Mutating a Minibinder Against a Bacillus YbaB/EbfC Protein

The target is a YbaB/EbfC family nucleoid-associated protein from Bacillus.

Target sequence: MNESRFEKLRSDVFSYFNNEEFEPIEVTEKELVTLTIDENFQVKNLSIQANTNSFDIYQLEKGLIVAFNKAVQKVADLHGKRLSETILKNRSN

Starting binder sequence: MKEKVKRVAELYKKLDEQYQKNGGEVDEEILEEFLEAVLEVAEEAAEKGMNVLLFYVLKAKNLIVSGGPDKEDAEKILEQAKNL

Predicted starting complex, target first:
């Protein structure tokens, strides 16, 4: 890796982390839990769609864990996609 | 790729230990090794579309430059290695 290319990559990555923003991402798990999460991994809204006829605290807890982990993965994936575009653009130039 | 990611995670943990023990100072040779390892993973991850791995590896690098290592980020990197 030559020094010039490393310095440009470092600068572009630094700028990305200071300027990134996107609309909150919504995740729904099994029609039970819906949450939204922003680019800083902050949950903005949480909604539980409990059906009083079949409420199961263990299924709710499992759904929350799955929904949160899925939301974190989606935010990380979006960041990575945008970072990948920056890296591949620099290689062509 | 799996071996390159494990090396990044190991070097990050070493830097975290130094940061905590030495009041924010780290061994420059280890830091240089870490940055090179990060770039190797980042370029391959970008080419292969491994977005989540790419994000965590670059976040870990950026945190060392601006604020210091974070154990949670090291764990995320290791989780990605298990999925390779």

All structures here are computed, and each outcome reflects a predicted interface rather than a measured affinity.

The first mutant of the binder is E43V+V52A+F55I. In helix 2, E43 forms a salt bridge with target R5. In helix 3, V52 rests against target A76 and D77, and F55 against target F17, F41, A76 and H79. Compared with the starting design, our initial template, the mutant is predicted to bind worse. It has no reliable docking position. Losing a charge pair and shrinking two hydrophobic side chains could each contribute, but their effects cannot be separated.

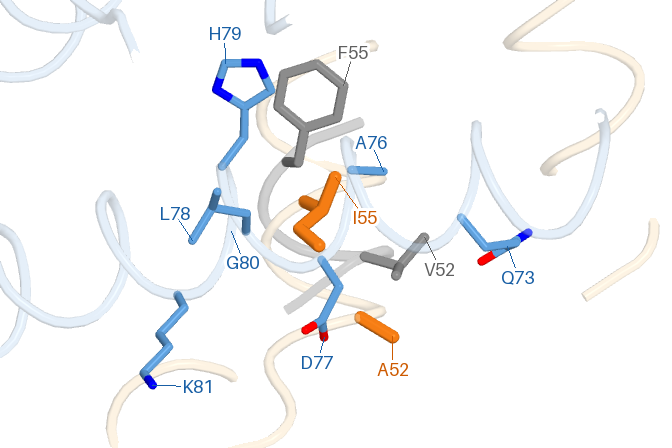
F55I and V52A overlaid on the template's pose near target A76, D77 and H79, with old side chains gray, new ones orange and target residues blue. Throughout, dashed lines are the polar contacts of just the one model drawn; a bond that most other predictions lack is treated as absent in the text.

L35S replaces a helix 2 leucine that touches target F6. What it does, in the prediction, is strengthen binding. The serine makes no lasting contact with the target, so the leucine's contact appears dispensable, although the contacts do not explain the gain. This mutant becomes the template.

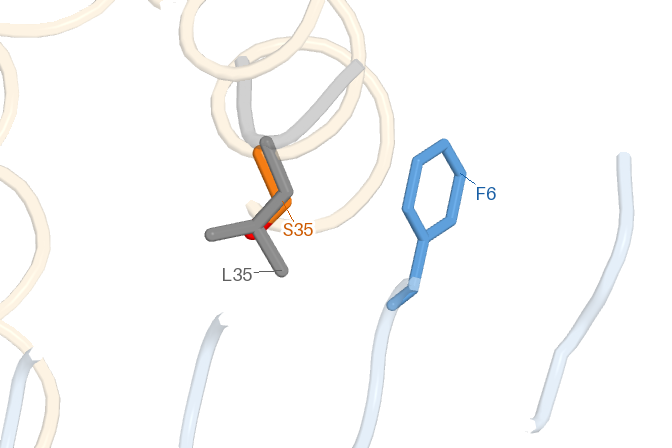
L35S beside target F6.

E43K+L54I+F55Y alters the binder's salt bridge to target R5, the aromatic F55, and L54, which lies in helix 3 against target L83, S84 and I87. Once these mutations are made, the binder is expected to grip much more loosely than the template. No convincing complex emerges. Charge reversal, a branch close to the helix backbone and a hydroxyl in a largely hydrophobic site are all possible causes.

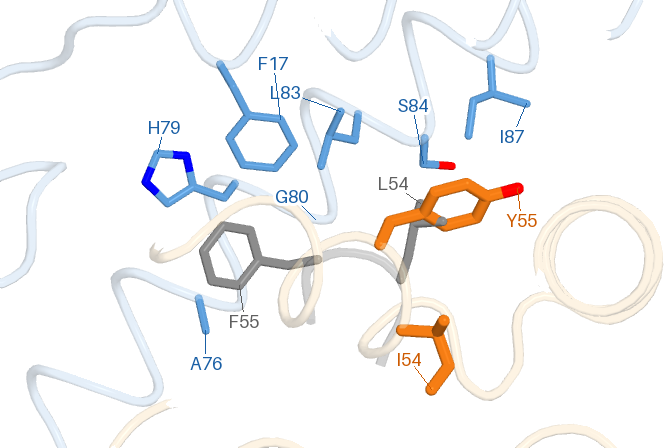
F55Y and L54I overlaid on the template's pose near target F17, H79, L83 and I87.

K59P changes a helix 3 lysine that leans on target F17. Our model estimates that it greatly diminishes binding, and the binder's placement becomes uncertain. Proline lacks the amide hydrogen needed for helical hydrogen bonding, so it probably distorts the helix that supplies much of the interface.

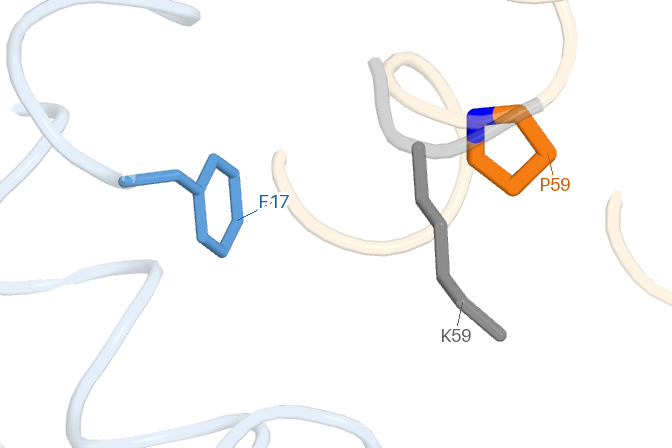
K59P beside target F17.

L58Y substitutes a helix 3 leucine nestled among target V13, F17 and L83. Set against the template, its predicted binding is far worse. No dependable binding geometry is found. A rigid ring with a polar tip may be too large for this hydrophobic site.

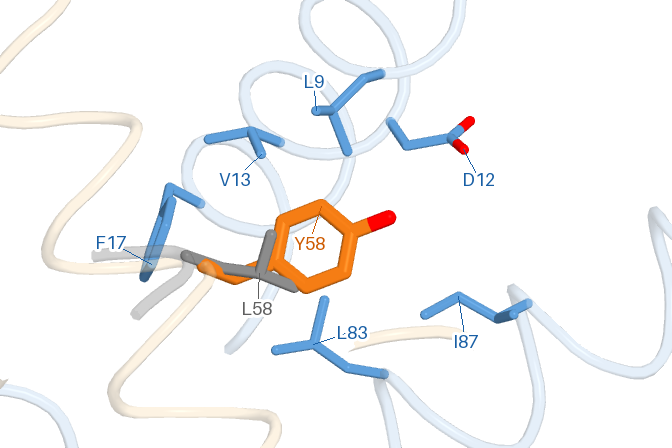
L58Y among target L9, V13, F17, L83 and I87.

L39I exchanges a helix 2 leucine, in contact with target F6 and L9, for its isomer. The modelled effect is to leave binding about as it was. Isoleucine keeps both partners, and binder E36 picks up a contact with target M1. Similar size and hydrophobicity seem sufficient here. The template retains L39.

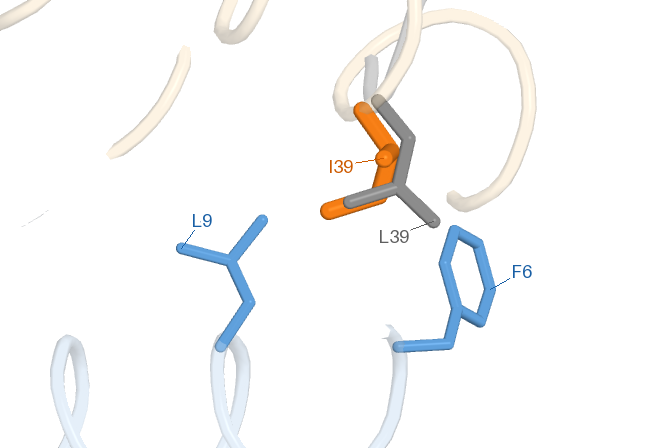
L39I against target F6 and L9.

E43K, on its own, reverses the charge of the glutamate paired with target R5. With this mutation, the binder is predicted to hold the target far more loosely. It no longer settles into a clear position, probably because attraction to the arginine has become repulsion. This mutation could account for the result of E43K+L54I+F55Y, so that mutant says little about L54I or F55Y.

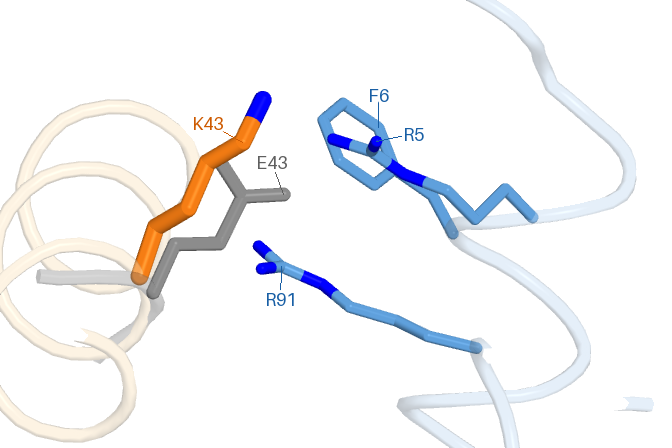
E43K overlaid on the template's pose near target R5, F6 and R91.

A46S+N51D+L58M spans two helices. In helix 2, A46 touches target S84, I87 and L88, with a backbone hydrogen bond to S84. In helix 3, N51 hydrogen-bonds to target D77 and lies against target G80 and K81, while L58 meets target V13, F17 and L83. The model estimates a large loss of binding and cannot place the binder with confidence. The new aspartate may repel target D77, and serine may suit its hydrophobic neighbors poorly, but no mutation can be singled out.

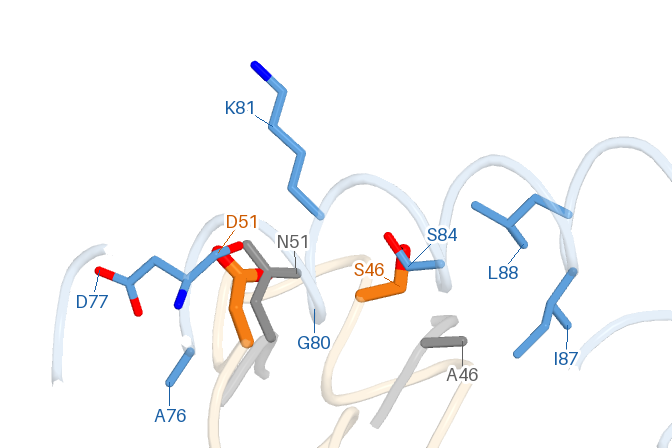
N51D and A46S near target D77, K81, S84, I87 and L88.

N51T changes only the asparagine that hydrogen-bonds to target D77. In comparison with the template, its computed binding is much worse, and its docking is unresolved. Threonine branches at the beta carbon, which may hinder a close approach to the target helix around G80 or disturb the binder's own helix.

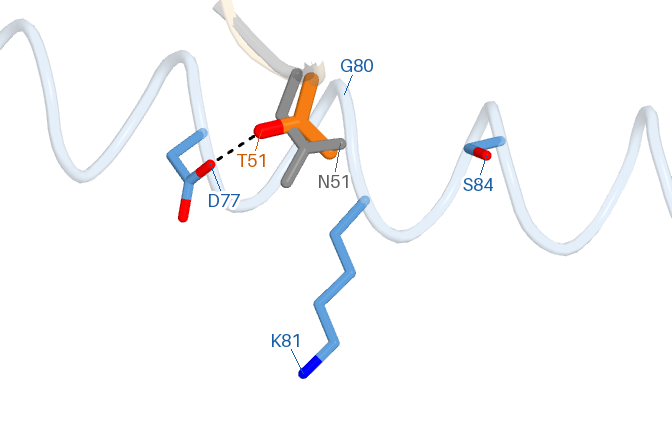
N51T near target D77, G80, K81 and S84.

E43H puts histidine in place of the glutamate that pairs with target R5. What this does is sharply reduce predicted binding, leaving no trustworthy arrangement of the two chains. Histidine is mostly neutral, so removing the negative charge seems to be damaging even without reversing it. All the substitutions at 43 are consistent with a need for the salt bridge.

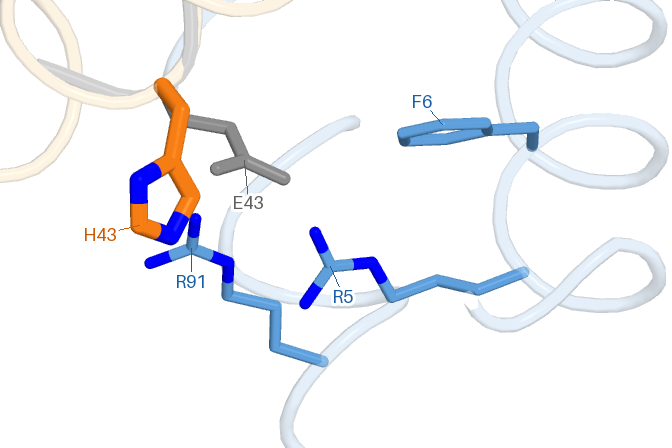
E43H overlaid on the template's pose near target R5, F6 and R91.

N62Y replaces a helix 3 asparagine that touches target F17. Once it is made, the binder is expected to grip more tightly than the template. The tyrosine lies against both F14 and F17 of the target and hydrogen-bonds to target N18, while binder E43 gains a contact with target M1. An aromatic ring ending in a hydroxyl probably suits two phenylalanines bordered by an amide. N62Y joins L35S in the template.

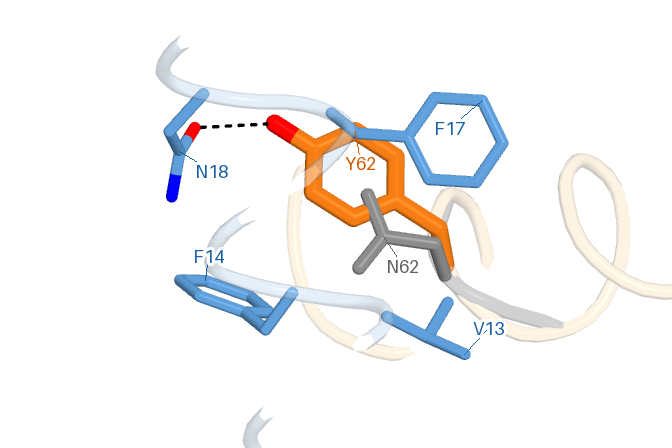
N62Y near target V13, F14, F17 and N18.

A42N enlarges a helix 2 alanine that only grazes target I87. Our model estimates that it weakens binding severely, and offers no credible bound structure. A position with little contact can still be short of room. The polar amide may crowd the hydrophobic surface or upset the binder's own packing.

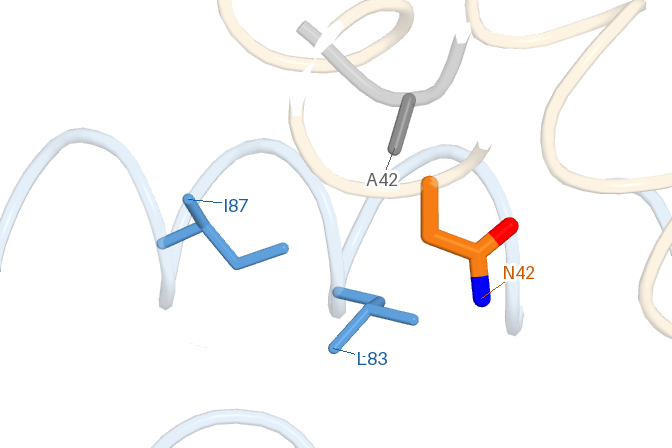
A42N near target L83 and I87.

L54H changes the leucine that covers target L83, S84 and I87. Weighed against the template, the mutant is predicted to bind far worse. Its position on the target is ill defined. Burying a polar imidazole against leucine and isoleucine would likely cost hydrogen bonds to water without replacing them.

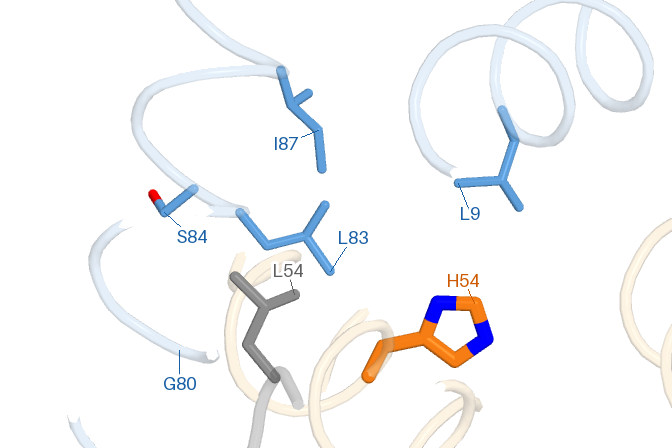
L54H near target G80, L83, S84 and I87.

N51H returns to the asparagine beside target D77, G80 and K81. Its computed effect is to leave binding roughly unchanged. Histidine touches the same residues but loses the hydrogen bond to target D77, so that bond alone is unlikely to explain the result with threonine. Asparagine and histidine both carry a flat polar group on an unbranched beta carbon, and this shape may matter more. The template keeps N51 at this step.

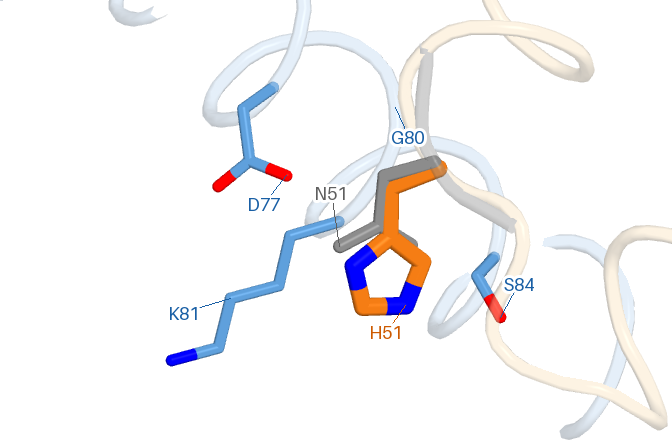
N51H near target D77, G80, K81 and S84.

L58F places phenylalanine where leucine meets target V13, F17 and L83. With this change, the predicted grip is much looser than the template's. Yet the ring keeps those neighbors and also reaches target L9 and I87, so more contacts need not mean a better fit. Since tyrosine also fares badly, aromatic bulk is a likelier problem than the hydroxyl alone.

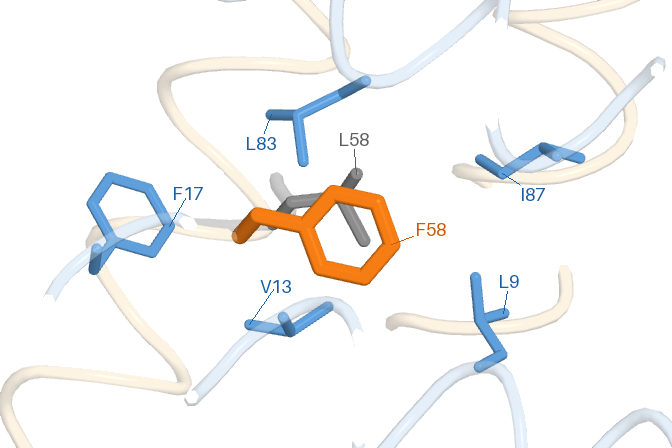
L58F among target L9, V13, F17, L83 and I87.

A46I enlarges the alanine facing target S84, I87 and L88. The model estimates that it boosts binding. Isoleucine keeps these partners, although the backbone hydrogen bond to target S84 disappears. Binder E47 also loses its salt bridge and packing with target R91, and binder L54 loses touch with target I87. Fuller hydrophobic packing against target I87 and L88 presumably outweighs these losses. A46I is added to the template.

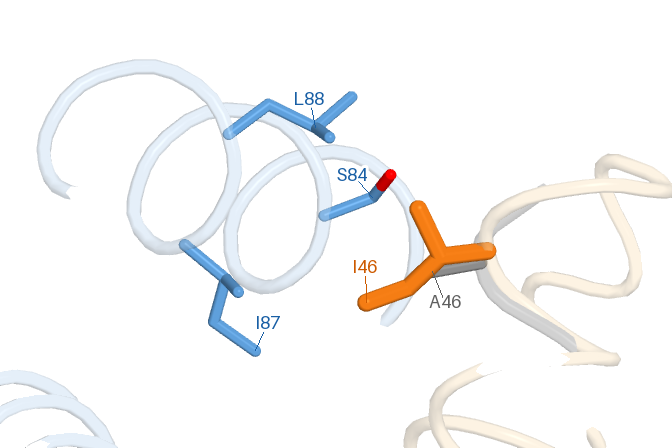
A46I against target S84, I87 and L88.

N51H+A60S+D73T combines a change at the asparagine bonded to target D77 with changes to A60 in helix 3 and D73 in helix 4, neither of which is in regular contact with the target. Relative to the template, its predicted binding is better. H51 touches target G80 and K81 but no longer D77, and S60 and T73 remain out of steady contact. The contacts do not explain the improvement. N51H alone was neutral on an earlier template, so the other mutations or the new background may be involved. All three are carried forward.

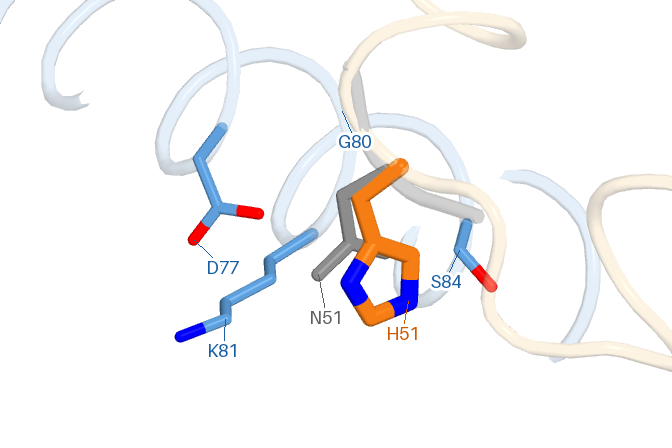
N51H shown with target D77, G80, K81 and S84.

Y62M replaces the tyrosine that rests on target F14 and F17 and hydrogen-bonds to target N18. What it does, according to the model, is reduce binding greatly. Methionine touches only target V13, and binder K59 loses its contact with target F17. Elsewhere, binder S35 meets target F6, binder E36 meets target M1, and binder E43 forms a salt bridge with target R91, evidently without compensating. Hydrophobicity alone seems insufficient at 62, though the roles of the ring and hydroxyl remain unseparated. The template keeps Y62.

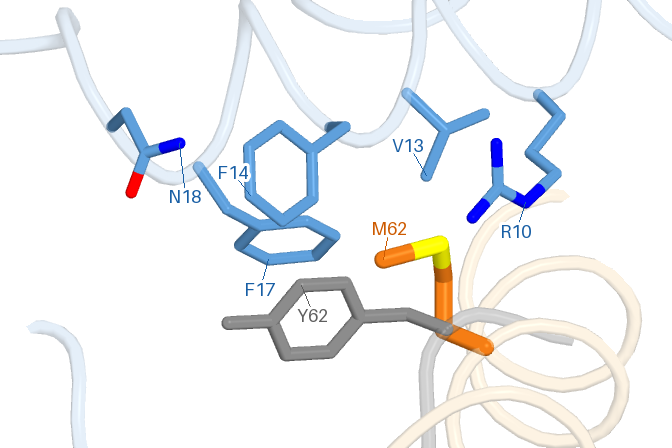
Y62M near target V13, F14, F17 and N18.

The best design is therefore L35S+A46I+N51H+A60S+N62Y+D73T. It has a confidently modelled interface and is predicted to bind far better than the starting design.

Final binder sequence: MKEKVKRVAELYKKLDEQYQKNGGEVDEEILEEFSEAVLEVAEEAIEKGMHVLLFYVLKSKYLIVSGGPDKETAEKILEQAKNL

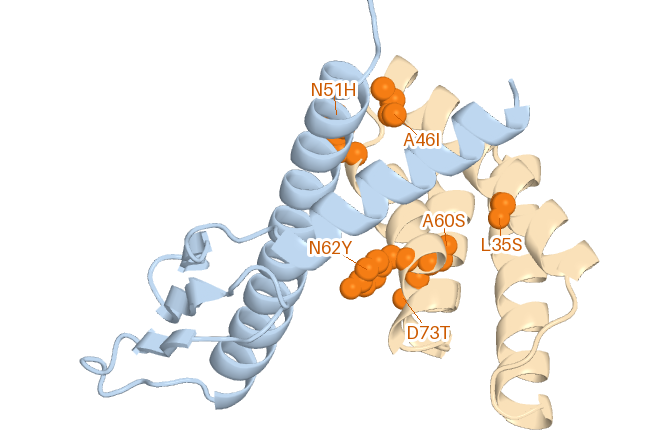
The final complex, with the target pale blue, the binder pale orange and side chains that differ from the start as orange spheres.

Against this target, the predictions favor a closely fitted hydrophobic face on binder helices 2 and 3, edged by polar contacts. On helix 2, they favor leucine or isoleucine at 39 against target F6 and L9, glutamate at 43 for target R5, and isoleucine at 46 against target I87 and L88. Alanine is preferred to asparagine at 42, and serine to leucine at 35.

On helix 3, they favor asparagine or histidine at 51 over target G80 and K81, leucine at 54 and 58 around target L83, and tyrosine at 62 for target F14, F17 and N18. Binder V52 against target A76, and F55 between target F17, F41, A76 and H79, also carry the interface, though neither is tested alone. The predictions argue against losing the negative charge at 43, adding polar groups at 42 or 54, and introducing threonine at 51, an aromatic ring at 58, proline at 59 or methionine at 62.